Tuning a nanobody against an HMA domain-containing protein

The target, an HMA domain-containing protein from Planococcaceae: MRKMTIFVTEAKSQRPIRELEDLLLKEPGVERALVNVADGEVKLELDETEIKESQIIRLIKEAGFHVE

The starting nanobody: EVQVVESGGGLVQPGGSLRLSCAASGFTFSTSDYRIGWYRQAPGNQHERVAIIITDAITAYPDSVKGRFTISRDNAKNTGYLQMNSLKSEDTAVYYCATVVRDDGWNADEYWGQGTQVTVSS

Folding the sequences together gives this model.
């Protein structure tokens, strides 16, 4: 289990946050995903045998979000 | 105050079935947007997610339980369920329900129950 923290520019209101969390939680290897509305902080717990941090970053960017 | 209580655990033989319930309360319906996940932890292990149900009733399962476990929820009762079929000794663990709820201030809080023991043994 690996913990990962990133910041996503658009994750500052309910709809983008819900879309981002749903996108992440559907992905194999994402155990938990929680976005803090105050600053767009995304806290993740990953199964590193299933998914890597670089794949998470790619997934987020391909969905149209910006990682800070 | 949000509360989460699991029930339905017990001792069962291999091949048997159990249905777990996750009763959640204290939500404000006008602002609630919530998810239900089931996690398990065996002694000496980290927790493992075995089921999640999110927006639009989309579900996800790891390969270790796919086809055997089914998550569902009854939004009118704020209750989630985990149907566990074809149980194996490897499924022996404490099972936790975790609920994520966003309040009026758009803050997310994650609530965990105290857990319910599932033991699969001959």
């Amino acid at each position: 289990m690996r913990k990962m923290t990133i910041f996503v520019t658009e994750a500052k209101s309910q709809r983008p946050i819900r879309e981002l969390e749903d996108l992440l939680l559907k992905e194999p290897g994402v155990e938990r995903a929680l976005v803090n509305v105050a600053d767009g902080e995304v806290k993740l717990e990953l199964d590193e045998t299933e998914i890597k941090e670089s794949q998470i970053i790619r997934l987020i960017k391909e969905a149209g979000f910006h990682v800070e | 105050e949000v509360q989460v209580v699991e029930s339905g655990g017990g001792l069962v033989q291999p091949g048997g079935s159990l249905r777990l319930s996750c009763a959640a309360s204290g939500f404000t319906f006008s602002t609630s947007d919530y998810r239900i996940g089931w996690y398990r932890q065996a002694p000496g292990n980290q927790h493992e997610r075995v089921a999640i149900i999110i927006t639009d009733a989309i579900t996800a399962y790891p390969d270790s339980v796919k086809g055997r476990f089914t998550i569902s929820r009854d939004n009118a009762k704020n209750t989630g369920y985990l149907q566990m079929n074809s149980l194996k000794s490897e499924d022996t663990a404490v099972y936790y329900c975790a609920t994520v709820v966003r309040d009026d201030g758009w803050n997310a809080d994650e609530y965990w129950g105290q857990g319910t023991q599932v033991t699969v043994s001959s």

The site spans a helical stretch of the target, including R18, E21, D22, L25 and K26, and a strand running from E31 to V35. The nanobody meets it with its CDR loops and part of its framework. Numbering is sequential along each chain, not by an antibody scheme. All structures and changes in binding here are computed, not measured.

Each mutant is built on and compared with the current lead, initially the starting nanobody. Swaps are always in the binder.

Q: What does I54→E, in CDR2, do to binding?

A: Predicted binding is greatly reduced. Isoleucine rests against target D22 and K26, whereas the mutant has no reliable pose. Glutamate probably gives up nonpolar contact and is repelled by D22.

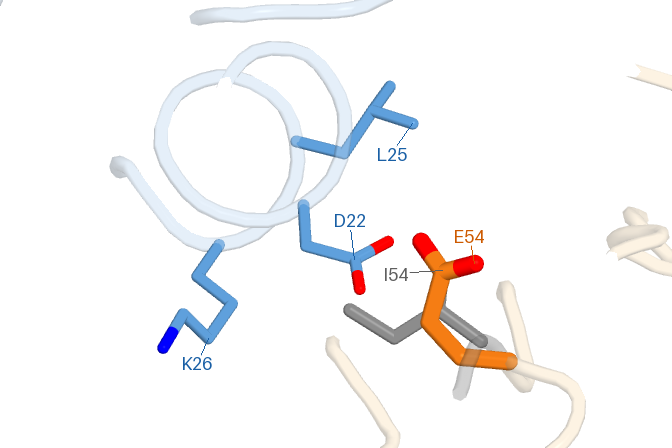
I54→E laid onto the lead's pose, with the old side chain gray, the new one orange and target D22, L25 and K26 blue. Only one of the repeated predictions is pictured each time, with dashes for its possible hydrogen bonds; a bond that most other predictions lack is treated as absent in the text.

Q: What verdict would you give I52→W, also in CDR2?

A: Unfavourable; modelled binding goes down. Isoleucine sits against target L25, and with tryptophan the docking becomes uncertain. The large ring may not fit there.

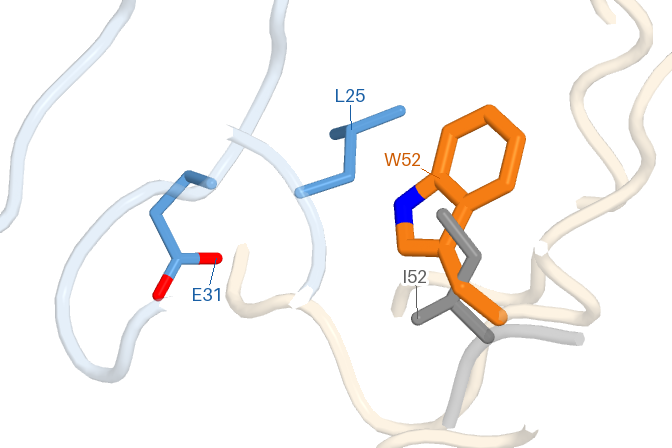
I52→W beside target L25 and E31.

Q: How does R35→P, in CDR1, compare with the current lead in affinity?

A: It is predicted to fall far short. Arginine lies against target E21 and L25, forms a salt bridge with E21 and hydrogen-bonds to the A33 backbone. Proline can supply neither charge nor hydrogen-bond donor, which may be why no clear pose emerges.

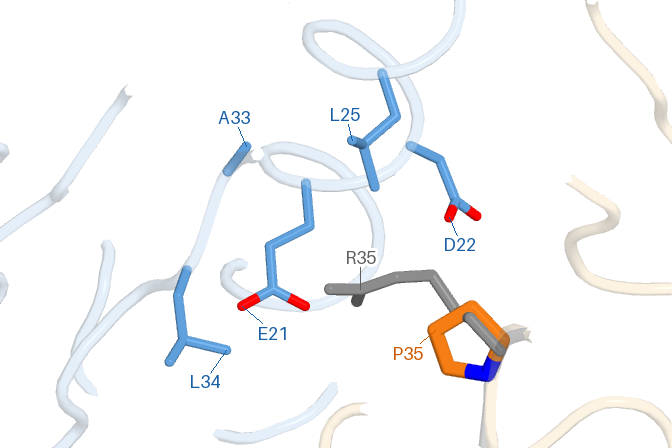
R35→P laid onto the lead's pose, near target E21, L25 and A33.

Q: How does R102→Y, in CDR3, affect recognition of the target?

A: Computed recognition suffers badly. Arginine pairs with target E21 and hydrogen-bonds to the V35 backbone. The mutant cannot be placed reliably, plausibly because a neutral ring cannot stand in for arginine's charged tip.

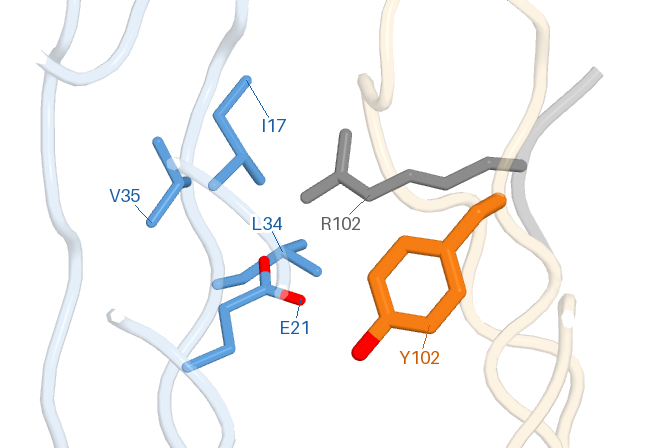
R102→Y laid onto the lead's pose, near target I17, E21 and V35.

Q: What is the binding consequence of R35→Y?

A: Reduced binding is predicted, with an uncertain pose. Like proline, tyrosine cannot form the salt bridge to target E21. It costs less than proline, perhaps because it keeps some bulk and an ordinary backbone.

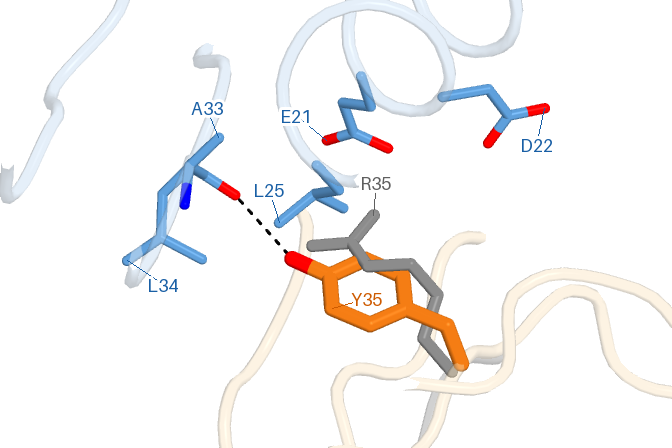
R35→Y beside target E21, L25 and A33.

Q: How would you judge R102→Q?

A: Very unfavourable; expected binding drops steeply. Glutamine can donate hydrogen bonds, but it is shorter than arginine and offers target E21 no charge. No dependable pose is found, suggesting that polarity alone is not enough.

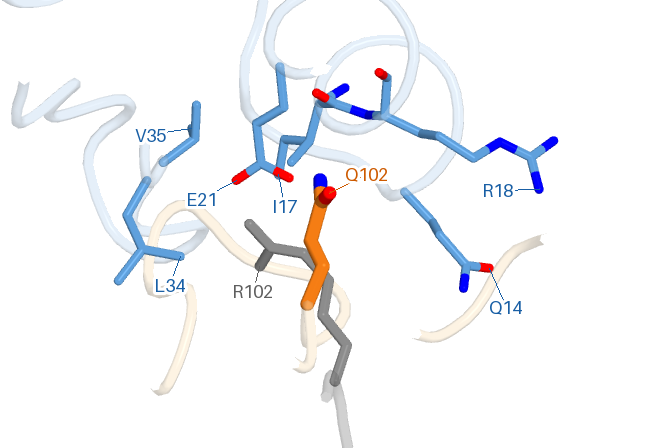
R102→Q laid onto the lead's pose, near target E21, L34 and V35.

Q: How does R102→K measure up against the current lead?

A: Its predicted affinity falls far below the lead's. Lysine keeps the positive charge, yet the docking is again unsettled. The position seems to need arginine's broad guanidinium group, which can reach target E21 and the V35 backbone together.

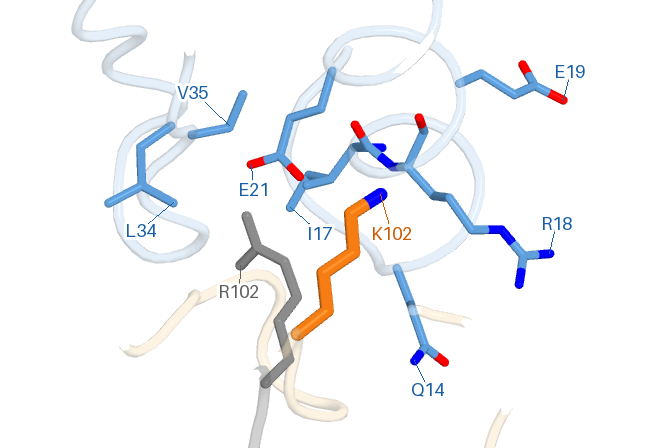
R102→K laid onto the lead's pose, near target I17, E21 and V35.

Q: What happens to recognition with A60→V, in CDR2?

A: Modelled recognition improves, and this mutant becomes the current lead. Alanine only grazes target L25, while the larger valine settles against target K26. Binder I54 also gains contact with target L25, and binder T55 with target R18, so the whole loop may fit the helix more snugly.

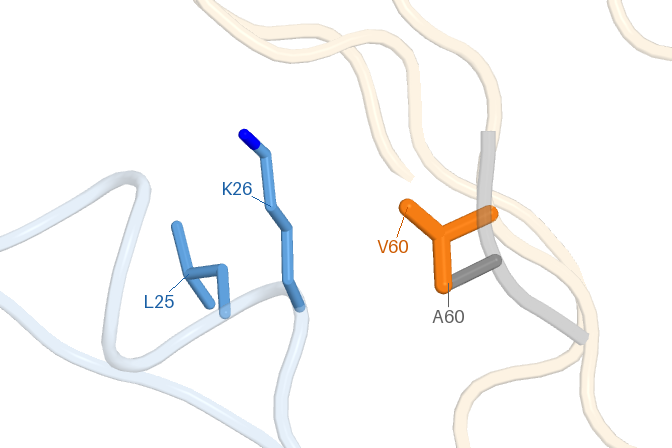
A60→V beside target L25 and K26.

Q: How would you sum up the effect of I54→N on binding?

A: Predicted binding is much weaker, with no trustworthy pose. Isoleucine now covers target D22, L25 and K26. Asparagine is similar in size and uncharged, so the loss of a nonpolar surface is the likely cause.

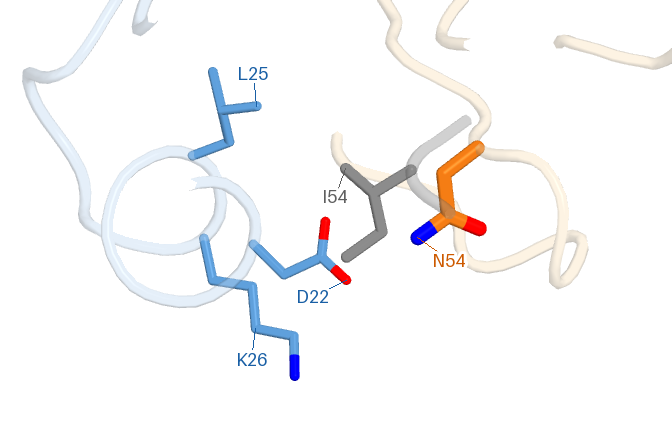
I54→N laid onto the lead's pose, near target D22, L25 and K26.

Q: What is your verdict on I52→L?

A: Unfavourable; computed binding declines. Leucine still touches target L25, but binder I54 loses its packing against target L25 and K26, as does binder T55 against target R18. Together with the tryptophan result, this suggests that isoleucine's particular shape helps seat the loop.

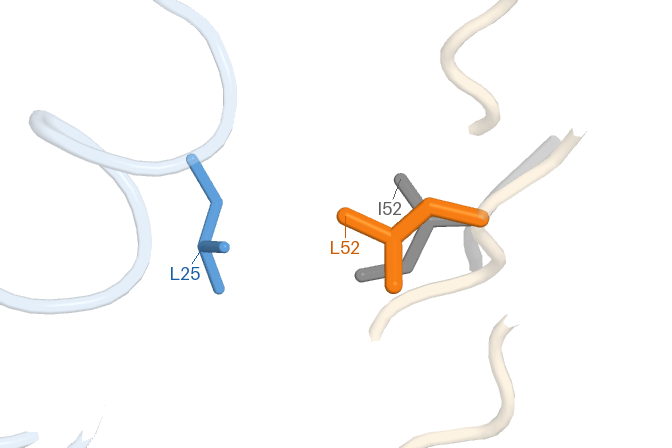
I52→L beside target L25.

Q: With V60 in place, how does R102→Y compare with the current lead?

A: It trails far behind in predicted affinity and has no clear pose. Here arginine touches target I17 as well as bonding to E21 and the V35 backbone. The added packing in CDR2 apparently cannot make up for its removal.

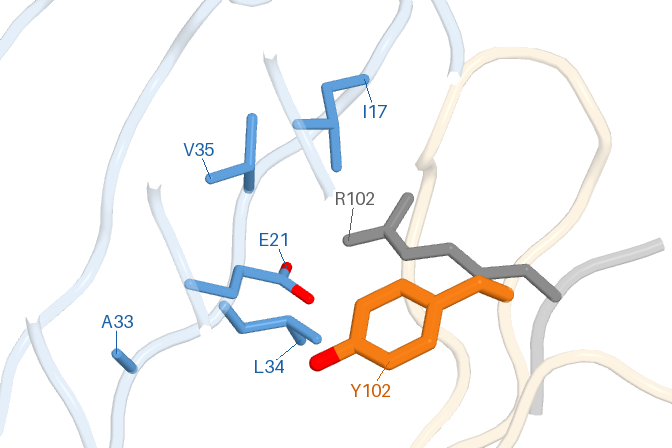
R102→Y laid onto the lead's pose, near target I17, E21, A33 and V35.

Q: What does W106→T, in CDR3, mean for recognition?

A: Predicted recognition looks essentially the same, and the lead keeps tryptophan. Its ring spreads over target Q14, I17, R18 and V37, whereas threonine merely brushes V37. The contacts do not explain why that loss costs so little.

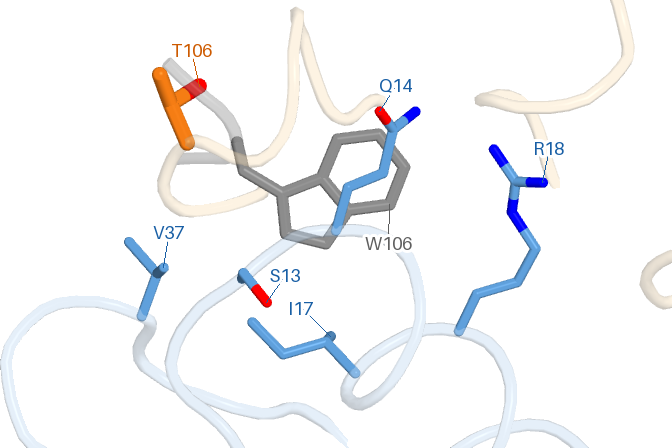
W106→T beside target Q14, I17, R18 and V37.

Q: What does E110→Q, in CDR3, do to binding?

A: Modelled binding is sharply reduced. Glutamate forms a salt bridge with target R32 on the strand, and the mutant finds no convincing pose. Glutamine has nearly the same shape, which points to the negative charge as what matters.

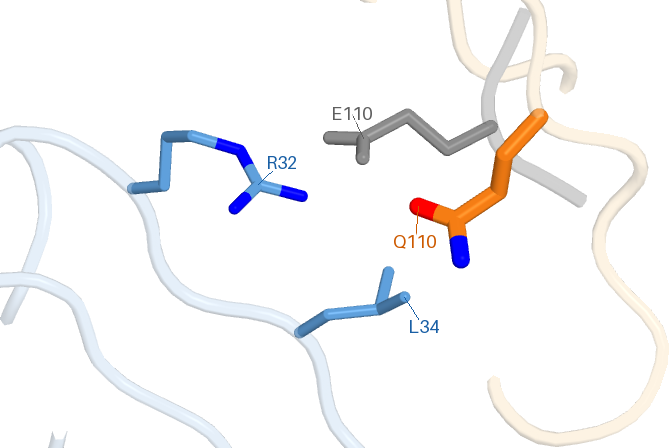
E110→Q laid onto the lead's pose, near target R32 and L34.

Q: How would you rate T55→S, in CDR2?

A: Favourable; predicted binding goes up, and S55 joins V60 in the current lead. Both threonine and serine lie against target R18 and hydrogen-bond to D22, so these contacts leave the gain unexplained. Shedding a methyl group may let the loop sit more comfortably.

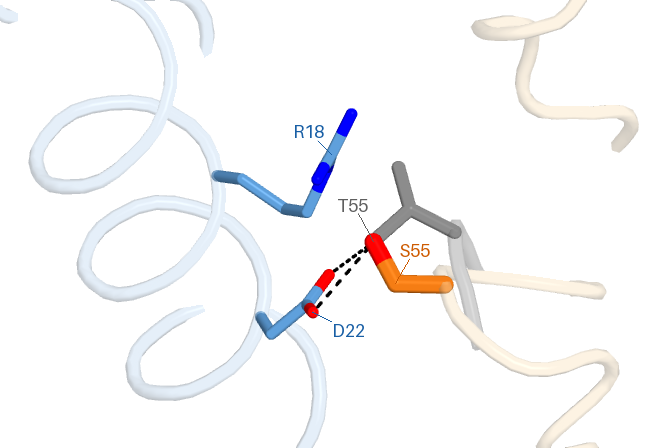
T55→S beside target R18 and D22.

Q: Where does W106→N stand against the current lead?

A: It falls short in expected affinity. Tryptophan here touches target Q14, I17 and V37, and asparagine keeps Q14 and V37. Losing I17 is a poor explanation, since threonine lacks that contact too and is tolerated in the earlier lead. Perhaps the more polar amide suits this partly nonpolar patch less well.

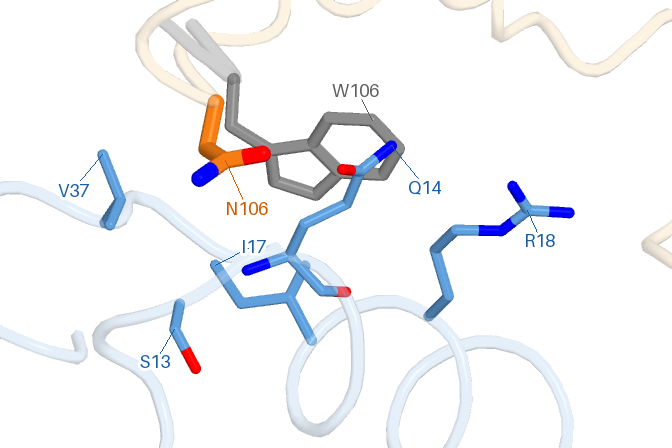
W106→N beside target Q14, I17 and V37.

Q: How well does the binder recognise the target after I54→K?

A: Predicted recognition suffers heavily, and the pose is in doubt. Lysine replaces isoleucine's contact with target D22, L25 and K26 no better than glutamate or asparagine does. Acidic, neutral polar and basic swaps all fare badly, implying a need for hydrophobic packing.

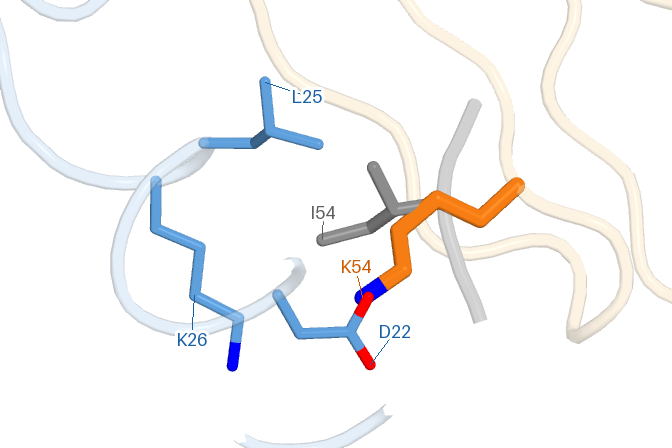
I54→K laid onto the lead's pose, near target D22, L25 and K26.

Q: What is the binding consequence of G105→N, in CDR3?

A: Enhanced binding is predicted, and N105 enters the current lead. Glycine and asparagine both only skim target V37, and binder A108 loses its contact with target L34, so the contacts do not account for the gain. Replacing a flexible glycine might steady the loop.

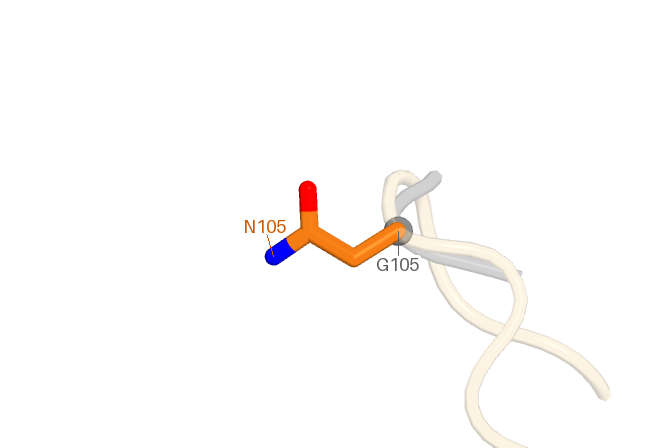
G105→N, with no target residue close enough to be drawn.

Q: What verdict would you give D33→N, in CDR1?

A: Neutral; computed binding is about flat, and the lead keeps aspartate. Its salt bridge to target R18 disappears, and asparagine makes no lasting contact. That charge pair may gain little over leaving both partners in water.

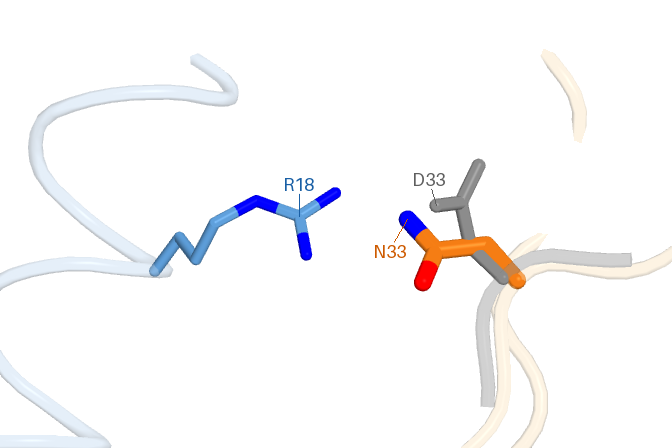
D33→N beside target R18.

The best design overall is A60→V/T55→S/G105→N. It has a confidently modelled interface and is predicted to bind far better than the start.

Its sequence: EVQVVESGGGLVQPGGSLRLSCAASGFTFSTSDYRIGWYRQAPGNQHERVAIIISDAITVYPDSVKGRFTISRDNAKNTGYLQMNSLKSEDTAVYYCATVVRDDNWNADEYWGQGTQVTVSS

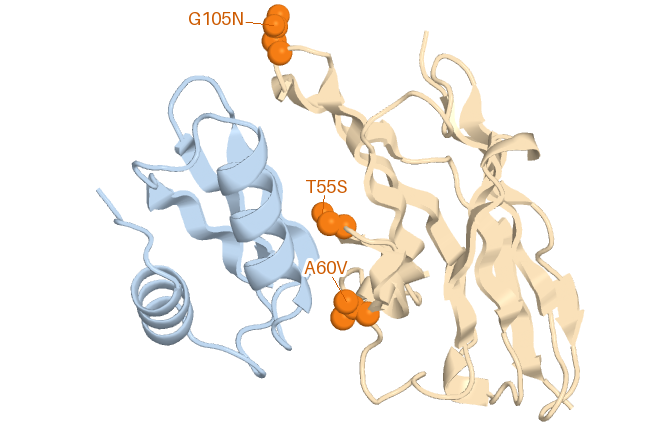
The final complex, with the target pale blue, the binder pale orange and the side chains from A60→V/T55→S/G105→N as orange spheres.

So what does this target want from a binder? The predictions favour arginines at binder positions 35 and 102, each pairing with target E21 while bonding to the strand's backbone, and glutamate at 110 facing target R32. Over target L25 and K26 they favour branched nonpolar side chains, namely binder I52, I54 and V60. They also prefer serine to threonine at 55, beside target D22, and asparagine to glycine at 105. Binder framework residues Y39, Q46, H47 and R49 add hydrogen bonds, though no mutant tests their worth.

The predictions argue against replacing either arginine (even lysine fails at 102), neutralising 110, putting polar or charged residues at 54, or reshaping 52. They leave more freedom at binder position 33, which accepts asparagine, and at 106, which tolerates threonine but does worse with asparagine.